Q: What is the target, and where does the binder sit?

A: It is a DUF2958 domain-containing protein, possibly just one domain of it. The site is mostly helical and mixes nonpolar side chains with charged ones. Every structure and every effect on binding here is computed, not measured.

Q: The target sequence is: MSNFKKSDAVQSLKNLKPFVPAFQLSILAGLIDGEEGQYFIDTVVELDYLIQQMPKTYEQDGKGDQAVAYLHYFMGGMDWYITEKDMEDEQFQAFGLANLGYGAELGYISIEELKANNIEIDLHFTPTMVGNLKK

The starting design, a 67-residue minibinder, is: MSEEELEEAVKALEEFLGDENAEFIFEDIDAMIPLAKLVLEDEGFELTKKEVKEVLKEYLKEYYKRR

The two are predicted to dock like this:
Amino acid sequence: MSNFKKSDAVQSLKNLKPFVPAFQLSILAGLIDGEEGQYFIDTVVELDYLIQQMPKTYEQDGKGDQAVAYLHYFMGGMDWYITEKDMEDEQFQAFGLANLGYGAELGYISIEELKANNIEIDLHFTPTMVGNLKK
Amino acid sequence: MSEEELEEAVKALEEFLGDENAEFIFEDIDAMIPLAKLVLEDEGFELTKKEVKEVLKEYLKEYYKRR
């Protein structure tokens, strides 16, 4: 793969608005403009492509623990793993595995609510089956 | 910066941010400078940090006029 350009990263940041809280987008923009800029350019473009290809709500219905989580959000000891994005542009009804410290449960997850609470997306998460995350 | 350049920069920023980020920007305008700077540079503006902050302030002003 060729290295992506800064202008590609700006388009990807725009595409990431429904998934990444505004403060984190701005941190990424600063890093893109810094010494390790190419690494972060590639990071946001690759995340954008991953999200474009991930399933939408109900597309992994029936897979149970074999459903794949594509995104990971975290705050403190809490984790949200997203298996499907909302069918709509606004991410009120994504689906995945939430672990708030008392055990992991599958259910609807509002990425809009995660963003509103400034909950960071994990930039290094690798797609992983739900069964491997429940332990 | 001129009134015309400010107006053009605000429009470019508004097209990127839409209306949904305004309340966060109001609460921490300095945190949004890196994103606004990158977006505006991509549109061809050459602005200082102070000028980018001025664009962000005008963006917020336009947003609150509509409410």

How do they meet?

A: Binder F16, in helix 1, rests against target L13 and K14. In helix 2, binder E20 pairs with target K17, and binder F24 covers target A22 and F23. Helix 3 runs along target S26, A29, I32, D33, V10 and S7. This design begins as the current lead.

Q: What does M to K at position 32 do?

A: It gives a far poorer predicted binder. Methionine, in helix 3, packs against target A22, whereas lysine only grazes target S26. Binder F24 also loses target F23, and binder L35 its backbone hydrogen bond to S26. A charged tip probably suits this nonpolar patch badly.

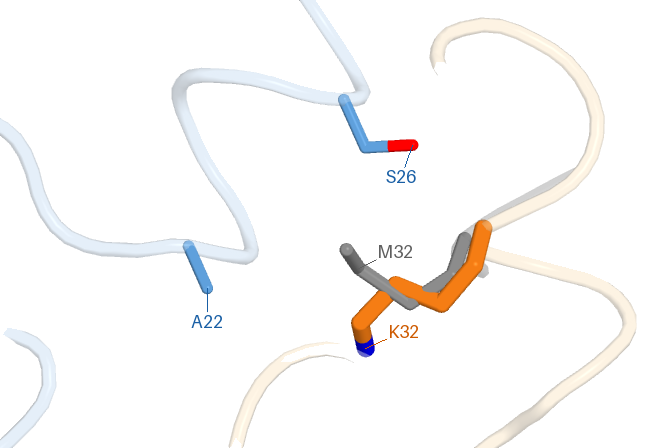
M to K at position 32 near target A22 and S26, with the old side chain gray, the new one orange and target residues blue. These views use one predicted model apiece and draw its polar contacts as dashes; only those that persist from model to model count as bonds in the text.

Q: And F to L at position 16?

A: The variant is predicted to bind much more weakly. Leucine keeps target K14 and the backbone hydrogen bond to K17 but loses L13. New contacts elsewhere, including a salt bridge from binder E43 to target K14, do not compensate. The smaller side chain may fill this space less well than a ring.

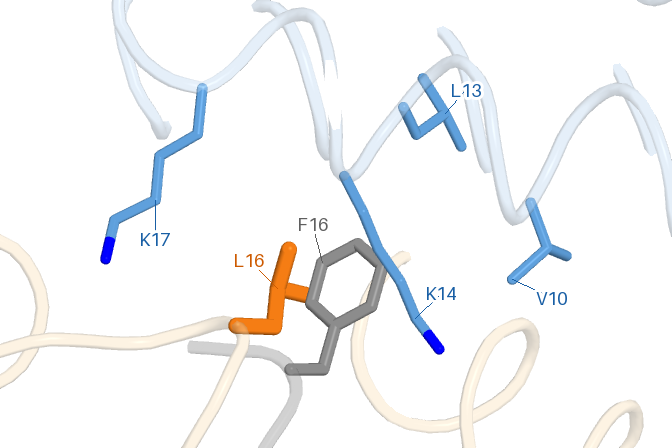
F to L at position 16, with target V10, L13, K14 and K17.

Q: What about F to Y at position 16?

A: Predicted binding is about the same, so the current lead stays. Tyrosine also gives up target L13, but packs on V10 and K14 and hydrogen bonds to their backbone. This suggests that an aromatic ring matters more than the L13 contact itself.

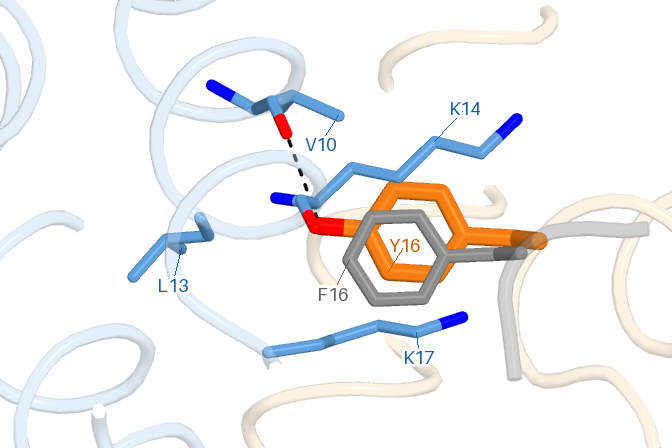
F to Y at position 16, with target V10, L13, K14 and K17.

Q: How does L to W at position 38 fare?

A: It is predicted to impair binding severely. Leucine, in helix 3, nestles among target V10, A29 and I32. Tryptophan adds K6, A9, L13 and a hydrogen bond to D33, but binder F16, L17 and L35 each lose a contact. Its bulk may push these neighbors out of place.

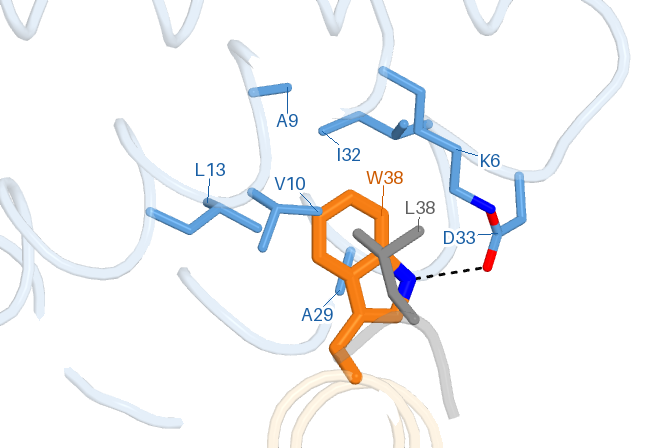
L to W at position 38, with target V10, A29, I32 and D33 among the surrounding residues.

Q: Suppose we combine F to Y at position 16, F to I at 24, L to F at 35 and D to Q at 42?

A: That is a far poorer predicted binder, with no reliable placement on the target. Tyrosine is tolerated alone, so suspicion falls on the others, which alter residues facing target A22 and F23, S26 and A29, and S7 and V10. Their effects cannot be separated.

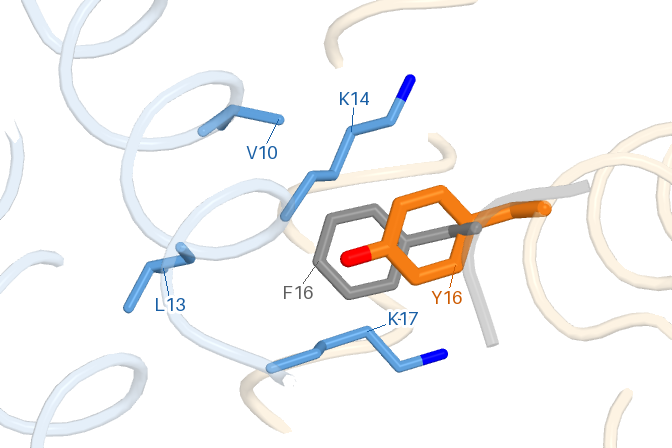
F to Y at position 16, with target V10, L13, K14 and K17.

Q: And N to F at position 21, F to E at 24, M to I at 32 and L to A at 35?

A: Much weaker binding is predicted, and the pose is uncertain. Three nonpolar residues that cover target A22, F23, S26 and A29 become charged, branched or smaller, which plausibly erodes the packing.

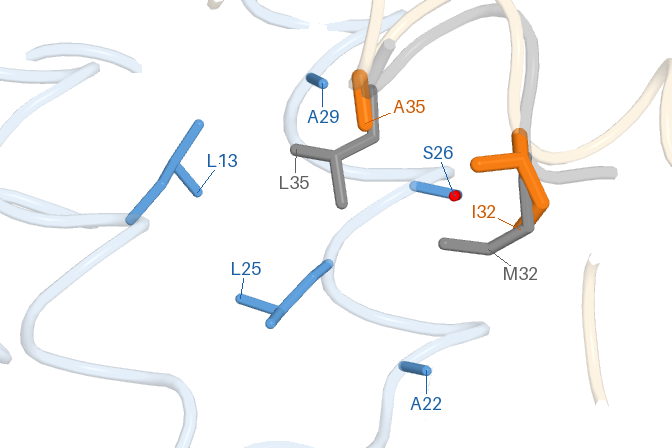
L to A at position 35 and M to I at 32, with target A22, L25, S26 and A29.

Q: What happens with L to Q at position 35 alone?

A: This replacement is predicted to impair binding greatly. Leucine lies against target S26 and A29 in the middle of the site, and with glutamine no dependable pose emerges. Burying a polar amide there is probably costly.

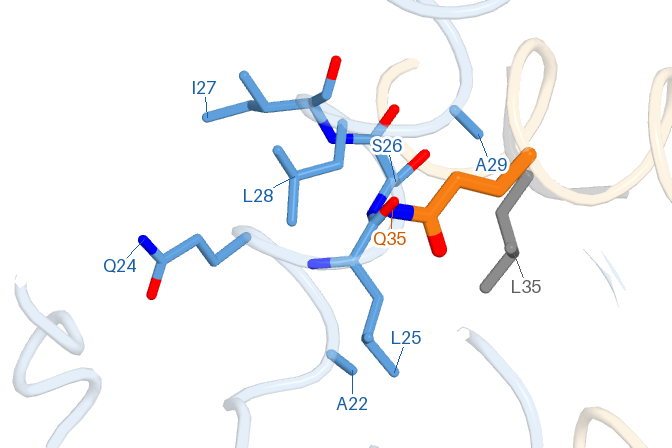
L to Q at position 35, laid onto the earlier design's pose, near target L25, S26 and A29.

Q: What about N to Y at position 21?

A: The variant is predicted to bind more tightly and becomes the current lead. Asparagine, in helix 2, scarcely reaches target K17 and A22. Tyrosine packs against both and against L25, so its broad ring seems to cover surface that was going unused.

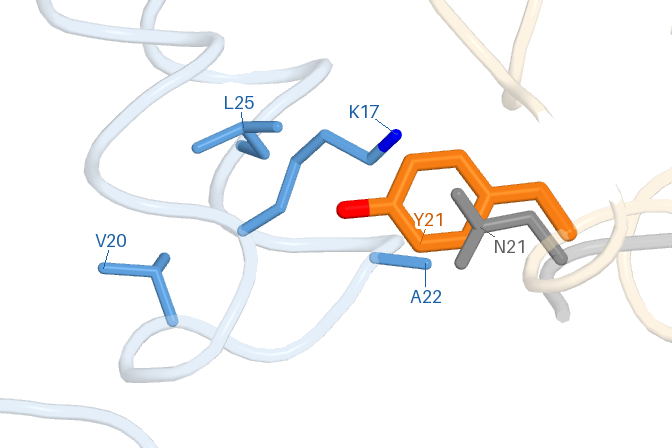
N to Y at position 21, with target K17, V20, A22 and L25.

Q: From there, what of E to R at position 15, Y to E at 21, F to K at 24 and K to R at 37?

A: Predicted binding hardly changes, and the current lead stays. Binder E21 loses target L25, binder K24 loses target F23, and binder E20 loses its salt bridge. Meanwhile binder R15 makes a backbone hydrogen bond with target K14, binder R37 keeps the pairing with target D33, and binder E41 pairs with target K6. Gains may offset losses.

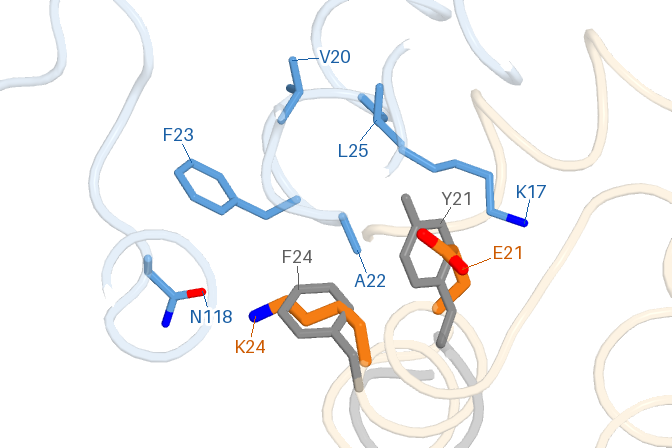
Y to E at position 21 and F to K at 24, near target K17, A22, F23 and L25.

Q: And L to E at position 35?

A: It makes a far poorer predicted binder, without a trustworthy pose. In the current lead, this leucine packs on target L25, S26 and A29. Glutamate would bring a charge to that largely nonpolar surface, probably with no partner to offset leaving water.

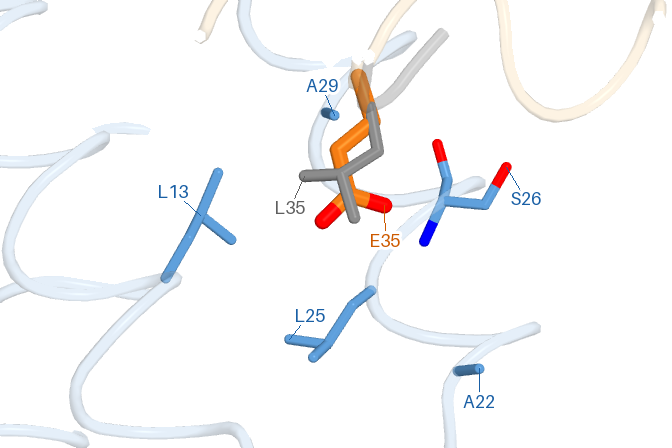
L to E at position 35, with target L13, A22, L25, S26 and A29.

Q: How about F to R at position 16, P to S at 34, L to Y at 38 and D to N at 42?

A: The set is predicted to impair binding heavily, and the binder's placement is unresolved. Arginine would bring positive charge near target K14 and K17, and tyrosine could crowd V10, A29 and I32. Both are possible causes, but neither is isolated.

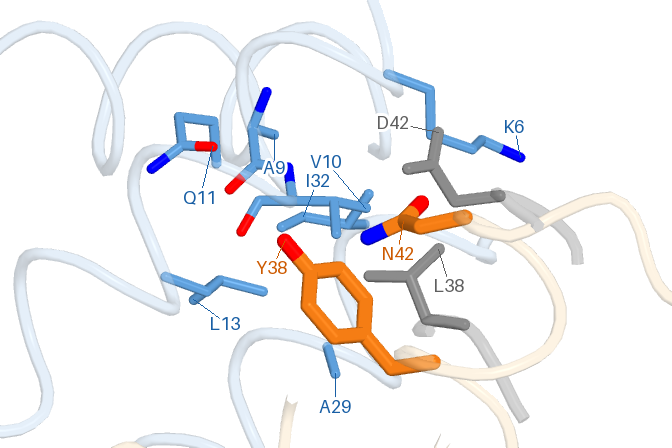
L to Y at position 38 and D to N at 42, laid onto the earlier design's pose, near target K6, V10, A29 and I32.

Q: What does L to M at position 17 do?

A: It leaves predicted binding essentially level and is not kept. Both residues, in helix 1, hydrogen bond to target K17 through the backbone, which likely explains why the side chain makes little difference.

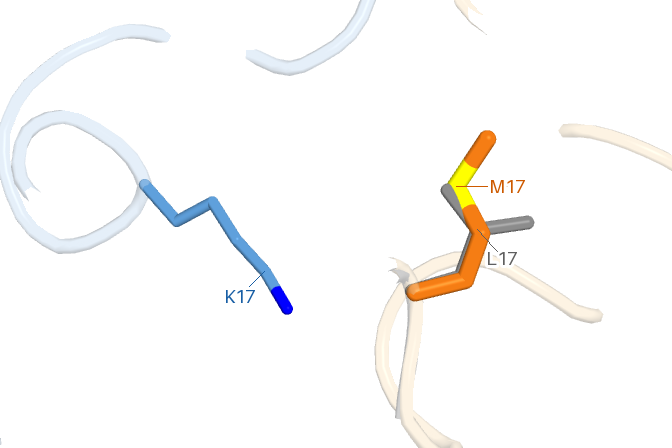
L to M at position 17, with target K17.

Q: And E to Y at position 20, M to I at 32, P to I at 34 and E to W at 41?

A: This variant is predicted to bind far more weakly, with no credible pose. It removes the glutamate paired with target K17, reshapes the contact with A22 and adds bulk near D33. Which of these matters is unclear.

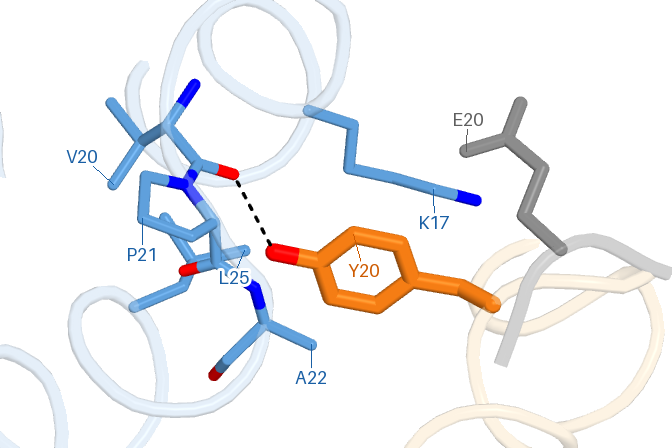
E to Y at position 20, with target K17, V20, P21, A22 and L25.

Q: What about E to D at position 15, I to V at 25, M to F at 32 and D to N at 42?

A: This is a better predicted binder and becomes the current lead, with all four carried forward. Binder D15 forms a salt bridge with target K14, which glutamate only brushed. Binder F32 extends from target A22 to F23 and S26, while binder E27, D28 and A31 also close in on F23. Binder V25 has no steady target contact, and N42 still meets target S7 and V10. The added packing and charge pair are plausible reasons, though credit belongs to the set.

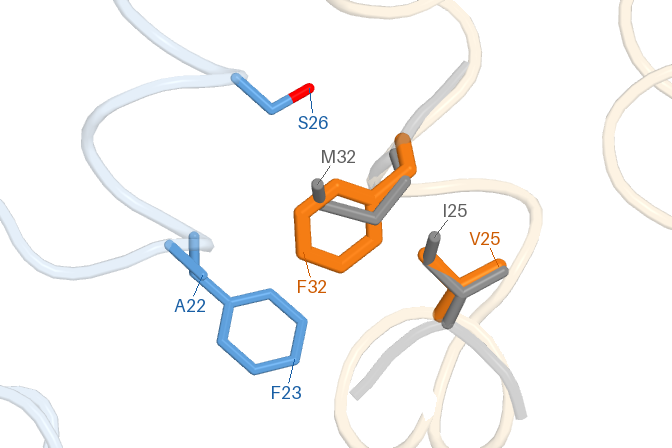
M to F at position 32 and I to V at 25, with target A22, F23 and S26.

Q: Then F to T at position 32, L to F at 35, K to R at 37 and E to R at 41?

A: Together they are predicted to impair binding sharply. Binder T32 lets go of target A22 and F23, and binder E27 and D28 lose F23 too. Binder F35 adds target L13, but binder Y21 loses target L25. Binder R41 takes over the D33 salt bridge from position 37, yet sits near the target's positive K6. The lost packing may outweigh the gains.

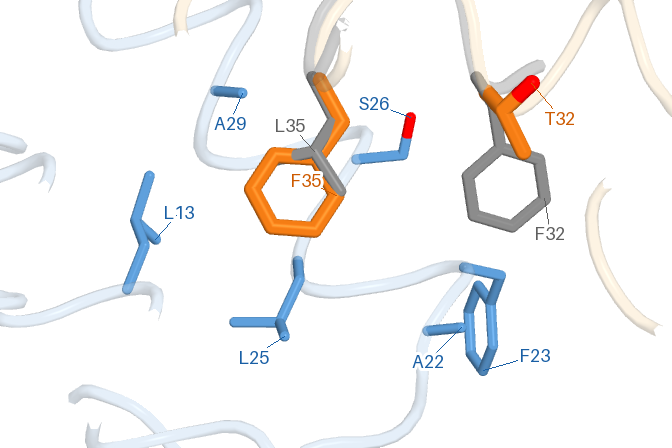
L to F at position 35 and F to T at 32, near target L13, A22, F23, L25 and A29.

Q: And E to V at position 27, A to N at 31, F to K at 32 and P to V at 34?

A: The result is a much poorer predicted binder that finds no convincing pose. Three of these positions pack around target F23. Lysine at 32 is a likely contributor, given its earlier effect alone.

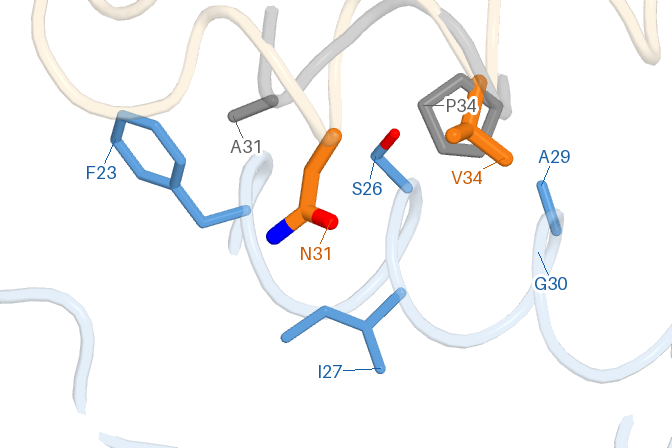
A to N at position 31 and P to V at 34, laid onto the earlier design's pose, near target F23, S26, A29 and G30.

Q: What of Y to D at position 21, V to L at 25, E to D at 27 and L to I at 35?

A: Binding is predicted to be far weaker. Binder D21 trades the ring's packing for a salt bridge with target K17, and binder L25 makes no steady contact. Binder I35 loses target S26, including the hydrogen bond, and binder positions 27, 28 and 31 all release target F23. One new charge pair apparently cannot replace so much fit.

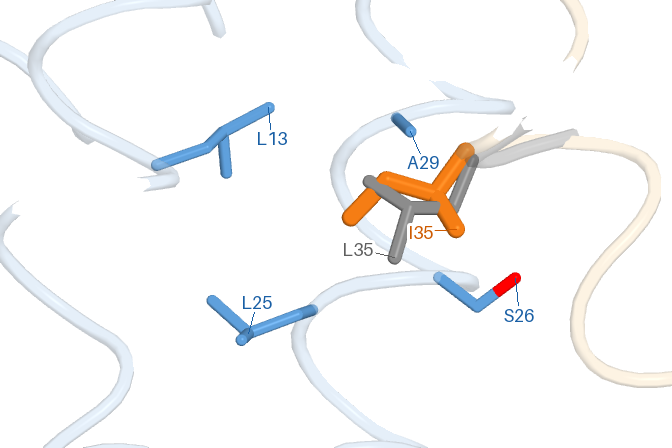
L to I at position 35, with target L13, L25, S26 and A29.

Q: Which design comes out best overall?

A: The one with D15, Y21, V25, F32 and N42. It is a far better predicted binder than the start, and its interface is modelled with confidence. Its sequence is: MSEEELEEAVKALEDFLGDEYAEFVFEDIDAFIPLAKLVLENEGFELTKKEVKEVLKEYLKEYYKRR

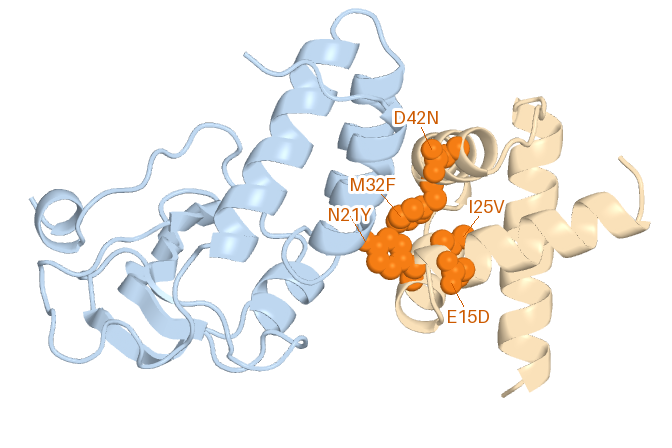
The whole final complex, with the target pale blue, the binder pale orange and the side chains that differ from the start as orange spheres.

Q: What does this target want from a binder?

A: The predictions favor a close-fitting nonpolar core. That means leucine at binder position 35 against target L25, S26 and A29, leucine at 38 against V10, A29 and I32, and an aromatic ring at 16 beside K14. Tyrosine at 21 helps on its own, and phenylalanine at 32, over target A22 and F23, belongs to the best combination.

At the rim, the best design sets binder D15 and E20 against target K14 and K17, and binder K37 against target D33. These pairs look more negotiable, as do the side chains at binder 17, 21 and 24.

The predictions argue against glutamine or glutamate at binder 35, lysine at 32, leucine at 16 and tryptophan at 38, where extra contacts come at the expense of the surrounding fit.